A tyrosine at the end of a helix marks this site on bacterial dephospho-CoA kinase, with two more tyrosines and an acidic patch close by. The design facing it is a helical minibinder of 63 residues. Every structure and outcome here is a computational prediction, with no laboratory measurement behind it.

Target sequence: MLVIGITGTLGSGKGTIVEHLVKKHGFRHYSVREFLLQEIEKQGLPPNRDSMVKVANTLRKQYTPYYIVAELFDQAVNEGKDAVIESIRTPGEVEFLRQQEHFLLIAVDADPYLRYQRIKKRKSETDNIDFATFIENEKREMTATDPNKQNLQKCIQMADIKFLNNGAVKDLTNQVDEALFGNR

Starting binder sequence: MEERLRNLAEFFGRRFVRAVARELRKRPLTEEELEEVMRRIGRELLEEAIKVIREMIREEARQ

The two are predicted to dock like this:
Amino acid sequence: MLVIGITGTLGSGKGTIVEHLVKKHGFRHYSVREFLLQEIEKQGLPPNRDSMVKVANTLRKQYTPYYIVAELFDQAVNEGKDAVIESIRTPGEVEFLRQQEHFLLIAVDADPYLRYQRIKKRKSETDNIDFATFIENEKREMTATDPNKQNLQKCIQMADIKFLNNGAVKDLTNQVDEALFGNR
Amino acid sequence: MEERLRNLAEFFGRRFVRAVARELRKRPLTEEELEEVMRRIGRELLEEAIKVIREMIREEARQ
């Protein structure tokens, strides 16, 4: 079995890879979001972003910063099928997963302006910012020194395989197939 | 602090049991082989736990 972790820049196409692995290669998808929604339901909390942030922060403080990812990895190994774990965002999560058997970390990136345009098309209230602000926000998140914040730059540096998504969806999924399964 | 230590003990205990169960599913083990597997898994998890607890203590010292 193979367990793939995915990291990468905002708007780079992480979801495209997840969908491709699930639909074409039969991977099981393990999501931090779904884990948190299940925990929120157990606690009787509203299923919103504030509850997800609160539950995630509480669990990480109660246990360890990589707790949620460790639980998802155990679920994947117990099911025993090829798996993709989404939303790896801190070096501590990567360090934990790299010590596990059968784990491979992939990163995806794309041109910043392309990523900005993709985010704007999603029509989210939080995504209605200009390009200069997008770059400045990303710079802060990529290099934050707060131990509770994401350090995507370091996670991307730790990746085993890196993909560049500047073209069509097919170009990205062909890169994935060649790198992970051989293009035969 | 003590509450967090209890939570960590529960977390590493679950992972120990899960890791041993995975080894048992791979092949039958003699009693001696089982003991060695359990000792190896226990050492690995203890080393991880030590690192986690050290960081927890360092975080408190910085407060």

That tyrosine is the target's Tyr63. From the binder's first helix, Arg4 hydrogen-bonds to its backbone, while Asn7, Leu8 and Phe11 rest against it. Further along, binder Arg14, Arg18 and Arg22 pair with the acidic patch, target Glu71 and Asp74. From the second helix, binder Glu48 and Val52 meet target Tyr66. Each step mutates the baseline, the best design so far.

Predicted binding after the first mutation, Phe11→Trp, is tentatively improved. The binder's phenylalanine lies against target Tyr63, Tyr66, Tyr67 and Ala70. Tryptophan exchanges Tyr66 for Thr64 and adds a hydrogen bond to target Glu71. The indole offers both a broad face and an NH donor, which plausibly suits an aromatic patch bordered by an acid. There is a cost: binder Arg14 loses its bonds to target Tyr67 and Glu71, and Arg15 eases away from target Phe96. Trp11 joins the baseline.

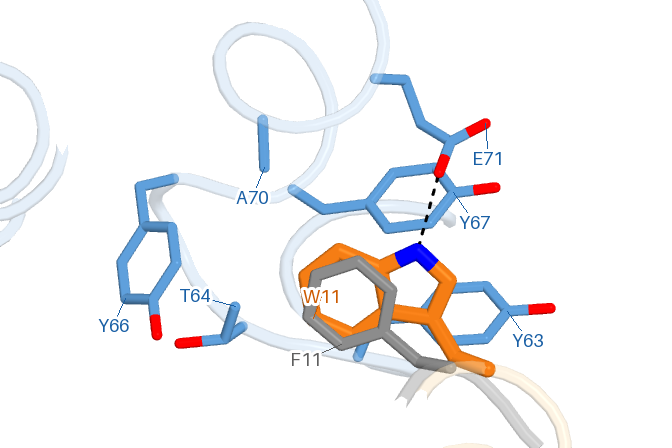
Phe11→Trp, with the old side chain in gray, the new one in orange, and target Tyr63, Thr64, Tyr66, Tyr67, Ala70 and Glu71 in blue. The close-ups each come from a single predicted structure, whose polar contacts are dashed; the text follows the consensus of the predictions, so the two can differ.

Arg4→His may make the binder bind more tightly than the baseline, the model predicts. Arginine here now hydrogen-bonds to the backbone of target Lys61 and Tyr63. Histidine keeps only the Tyr63 bond, while binder Asn7 regains a contact with target Gln62. The contacts alone do not explain the gain, though a shorter, largely neutral donor may sit more comfortably near the target's Arg60 and Lys61. His4 is carried forward.

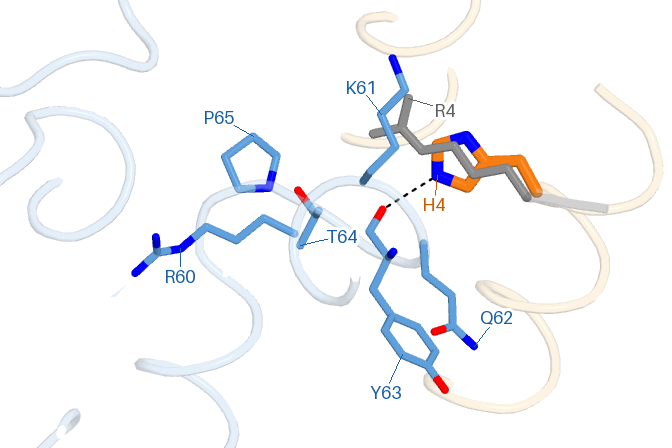
Arg4→His beside target Arg60 through Pro65.

Per the model, Val37→Ala moves binding neither up nor down. Neither side chain at this position in the binder's second helix keeps contact with the target. Elsewhere, a hydrogen bond to target Asn78 passes from binder Arg22 to Arg25, apparently an even trade. The baseline stays.

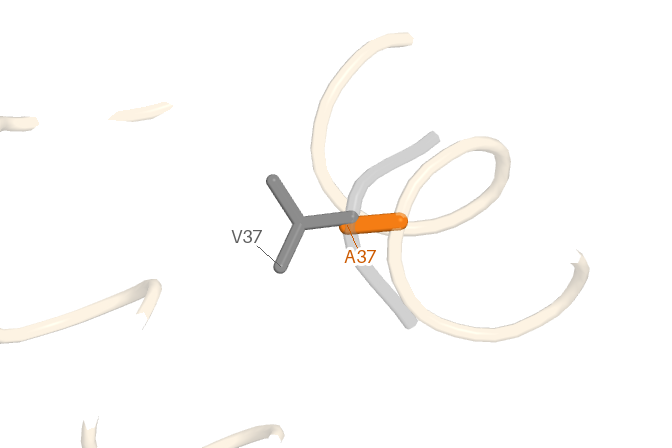
Val37→Ala, with no target residue close enough to draw.

When Arg18→Lys is modeled, the complex is destabilized. The binder's arginine forms salt bridges with target Glu71 and Asp74, whereas lysine only grazes Asp74. Both are positive, so the difference probably lies in shape: arginine's wide guanidinium group can span neighboring carboxylates more easily than lysine's compact amine. Arg18 is retained.

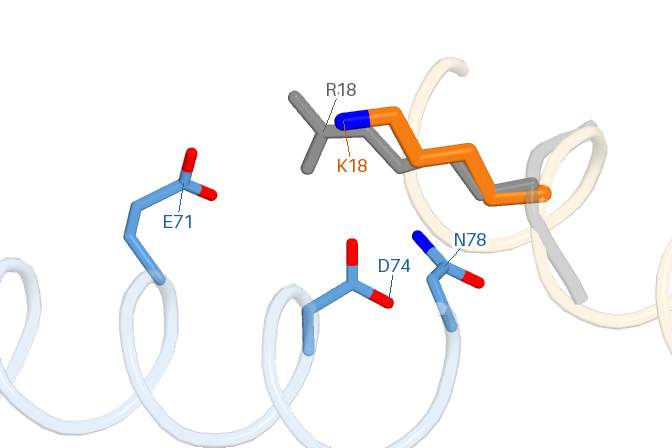
Arg18→Lys near target Glu71, Asp74 and Asn78.

Predicted binding after Arg15→Tyr is sharply reduced. The binder's arginine only brushes target Phe96, yet with tyrosine the model can no longer place the binder reliably. So light a contact does not explain so large a loss. The position may need a flexible, charged side chain for reasons beyond direct contact. The mutation is dropped.

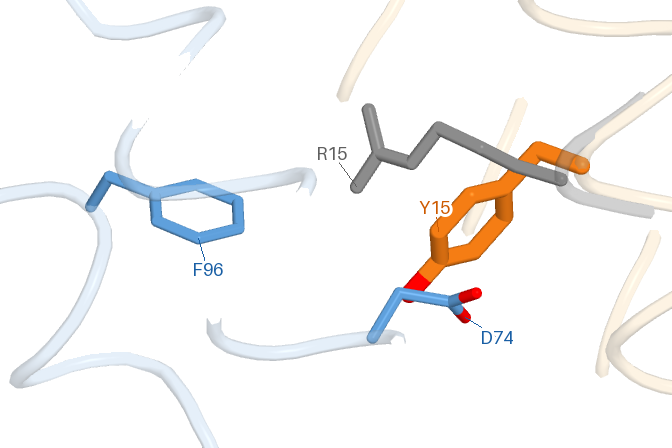
Arg15→Tyr, laid onto the earlier design's pose, with target Asp74 and Phe96.

Leu8→Phe/Arg14→Phe/Glu48→Phe may leave the binder far weaker than the baseline in predicted binding. Beforehand, binder Leu8 rests on target Tyr63, Arg14 skims Tyr63 and Tyr67, and Glu48 hydrogen-bonds to Tyr66 while lying against it and Phe96. Afterward, no dependable binding position emerges. Phenylalanine cannot make the glutamate's hydrogen bond, and the added rings may crowd the interface, but no one mutation can be blamed. All are discarded.

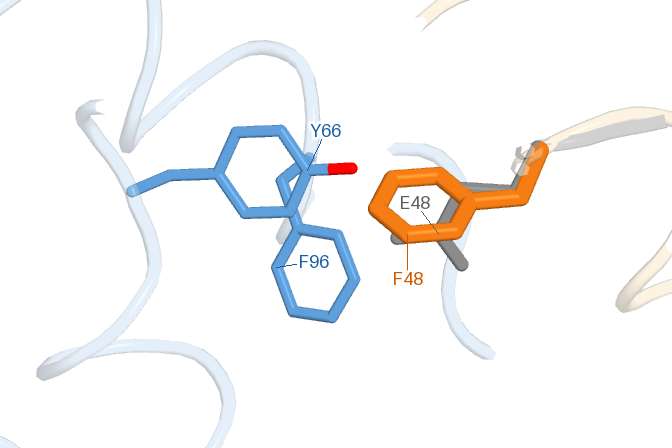
Glu48→Phe, laid onto the earlier design's pose, with target Tyr66 and Phe96.

Per the model, Arg14→Gln moves binding downward. The binder's arginine has only glancing contact with target Tyr63 and Tyr67, and glutamine has no lasting contact at all. Its length, or its positive charge near the acidic patch, may therefore still contribute. The phenylalanine tried here also lacks that charge. Arg14 stays.

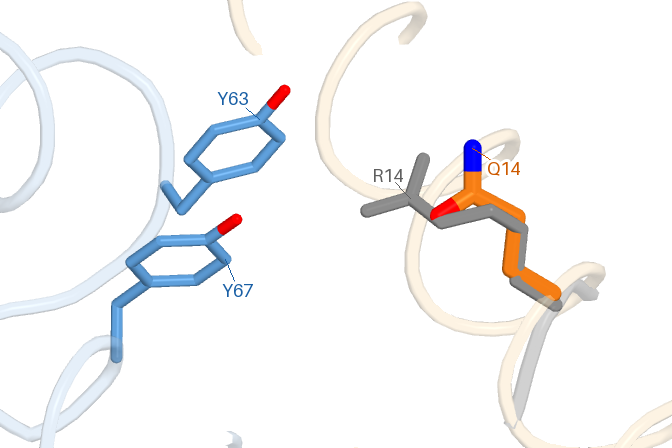
Arg14→Gln beside target Tyr63 and Tyr67.

Modeling Arg15→Ile/Arg25→Tyr/Val52→Tyr strongly destabilizes the complex. In the baseline, binder Arg15 and Arg25 lightly touch target Phe96 and Asn78, respectively, and Val52 sits against Tyr66. The variant has no reliable placement. Losing Arg15 again could matter, as could forcing a large ring into valine's space, but this step cannot separate the causes. The baseline is unchanged.

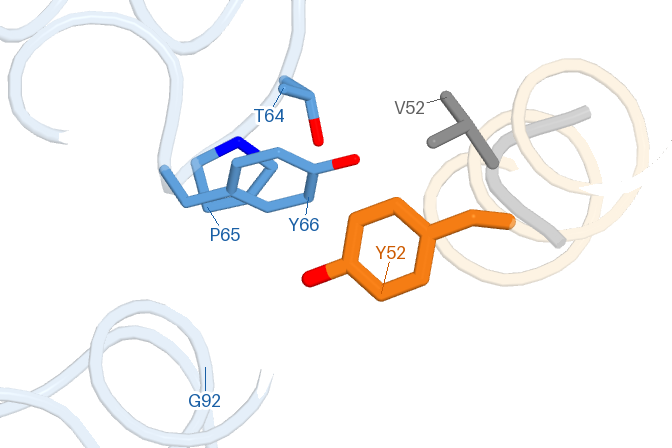
Val52→Tyr, laid onto the earlier design's pose, with target Thr64, Pro65, Tyr66 and Gly92.

Predicted binding after His4→Ser/Arg18→Tyr/Arg22→Asn is greatly reduced. Binder His4 holds the backbone of target Tyr63, and Arg18 bridges Glu71 and Asp74. Arg22 pairs with Asp74, leans on Val77 and hydrogen-bonds to Asn78. With the replacements, the model finds no convincing arrangement. Removing the charges that face the acidic patch is a likely cause, although the shorter serine may contribute too. None is kept.

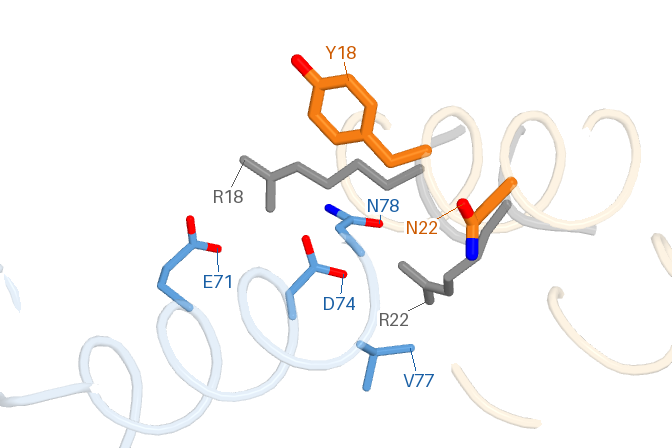
Arg18→Tyr and Arg22→Asn, laid onto the earlier design's pose, with target Glu71, Asp74, Val77 and Asn78.

Arg54→Ala/Met56→Val/Glu60→Ala may render the binder more potent than the baseline, according to the prediction. These positions in the binder's second helix make no steady target contact before or after. Yet binder His4 gains a backbone hydrogen bond and packing with target Gln62, and Arg25 gains a hydrogen bond to Asn78. The effect looks indirect, perhaps a small shift in how the helices sit, and credit belongs to the set. All three enter the baseline.

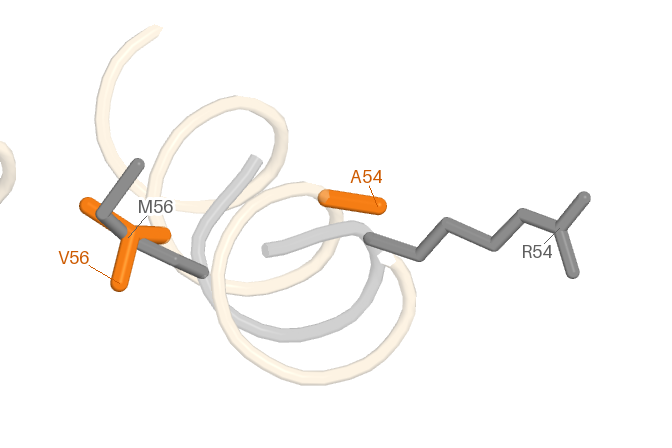
Arg54→Ala and Met56→Val, with no target residue close enough to draw.

Per the model, Val37→Ala on this new baseline sends binding neither higher nor lower. The position is still out of touch with the target, and although binder His4 loses its packing against target Gln62, that makes little evident difference. Val37 remains.

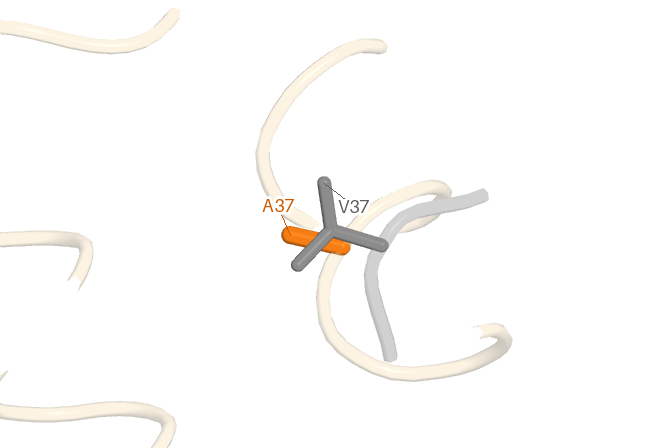
Val37→Ala, with no target residue within drawing range.

When His4→Arg/Lys26→Gln/Lys51→Glu is modeled, the complex loses stability. Binder His4 hydrogen-bonds to the backbone of target Lys61, Gln62 and Tyr63; arginine still packs against Gln62 but loses the bond to it. Position 26 stays clear of the target, and reversing the charge at 51 removes a faint contact with target Gln99. The result agrees with the earlier preference for histidine, though the other mutations may share responsibility. The set is dropped.

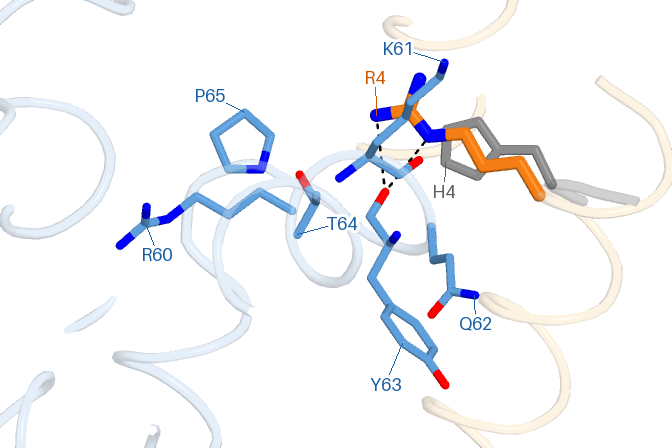
His4→Arg beside target Arg60 through Pro65.

Predicted binding after Glu44→Pro is tentatively unchanged. Neither residue has a steady target contact, and binder Arg22 picks up some packing against target Asn78. Proline usually disrupts a helix, so this tolerance in the binder's second helix says little about whether the real fold would hold. Glu44 is kept.

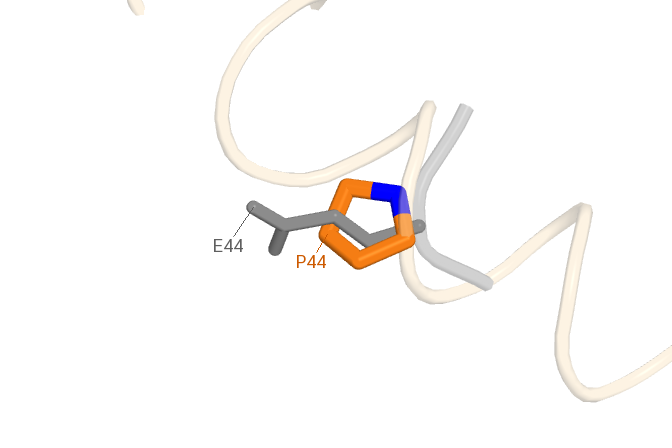
Glu44→Pro, with no target residue close enough to draw.

Arg6→Glu/Val37→Ala/Glu44→Pro may leave the binder about as potent as the baseline in the model. None of these binder positions engages the target before or after, which probably explains why even a charge reversal is tolerated. Binder Arg22 again settles against target Asn78 without clear benefit, and the baseline stands.

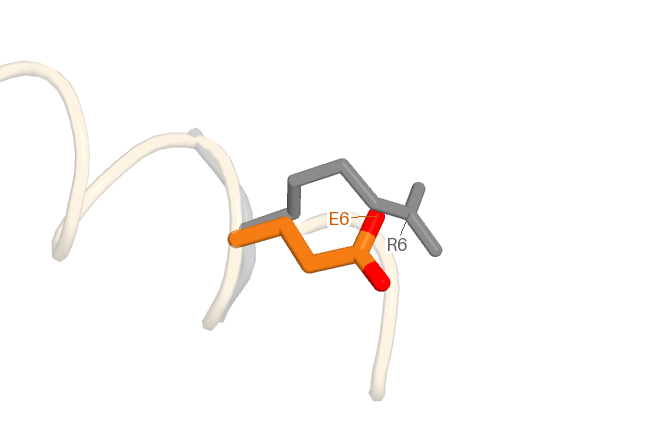
Arg6→Glu, with no target residue close enough to draw.

Per the model, Arg22→Phe/Arg25→Met/Val52→Ile moves binding steeply downward. In the baseline, binder Arg22 pairs with target Asp74 and lies against Val77, Arg25 hydrogen-bonds to Asn78, and Val52 contacts Tyr66. The variant cannot be positioned with confidence. Greasy side chains would be poor partners for that aspartate and asparagine, although the bulkier isoleucine cannot be excused. These mutations are discarded.

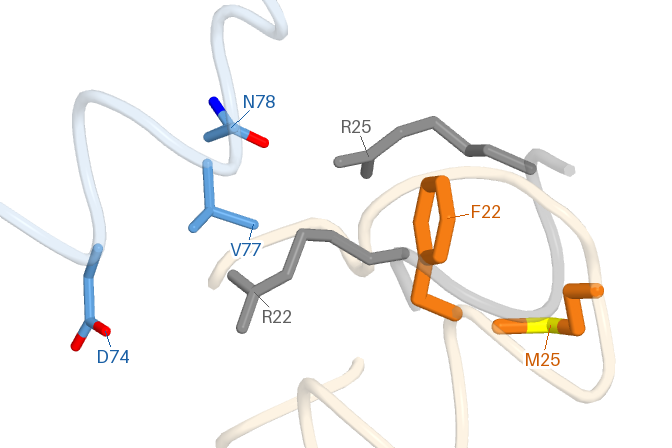
Arg22→Phe and Arg25→Met, laid onto the earlier design's pose, with target Asp74, Val77 and Asn78.

The best design overall carries Arg4→His/Phe11→Trp/Arg54→Ala/Met56→Val/Glu60→Ala. Its predicted binding is far better than the starting design's, and its interface is modeled with confidence.

Final binder sequence: MEEHLRNLAEWFGRRFVRAVARELRKRPLTEEELEEVMRRIGRELLEEAIKVIAEVIREAARQ

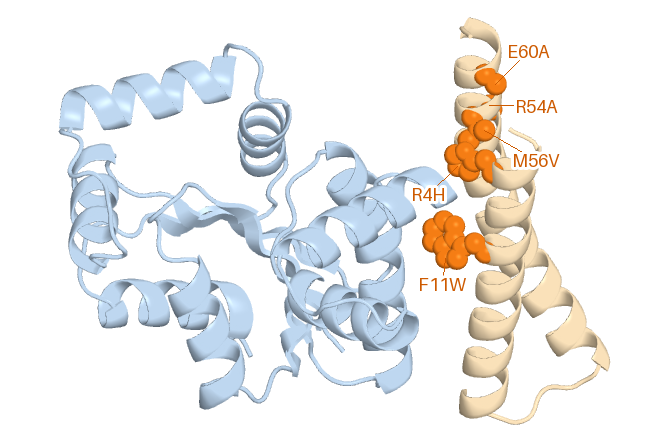
The final complex, with the target in pale blue, the binder in pale orange, and side chains that differ from the start as orange spheres.

For this target, the predictions favor a first helix that covers the tyrosines and then presents arginines to the acidic patch. Binder position 11 does best with tryptophan, which lies against target Tyr63 and Tyr67 and hydrogen-bonds to Glu71. Position 4 prefers histidine to arginine at the backbone of target Lys61 to Tyr63, with Asn7 and Leu8 packing alongside. Position 18 favors arginine, even over lysine, for target Glu71 and Asp74. Binder Arg22 and Arg25 serve target Asp74 and Asn78, while Glu48 and Val52 hold Tyr66, though these were only mutated in combinations.

The predictions argue against stripping positive charge from this face, including the lightly engaged binder Arg14 and Arg15, and against loading it with more aromatic or greasy side chains. Away from the interface, binder positions 6, 37 and 44 tolerate the changes tried, and smaller residues at 54, 56 and 60 are favored as a group.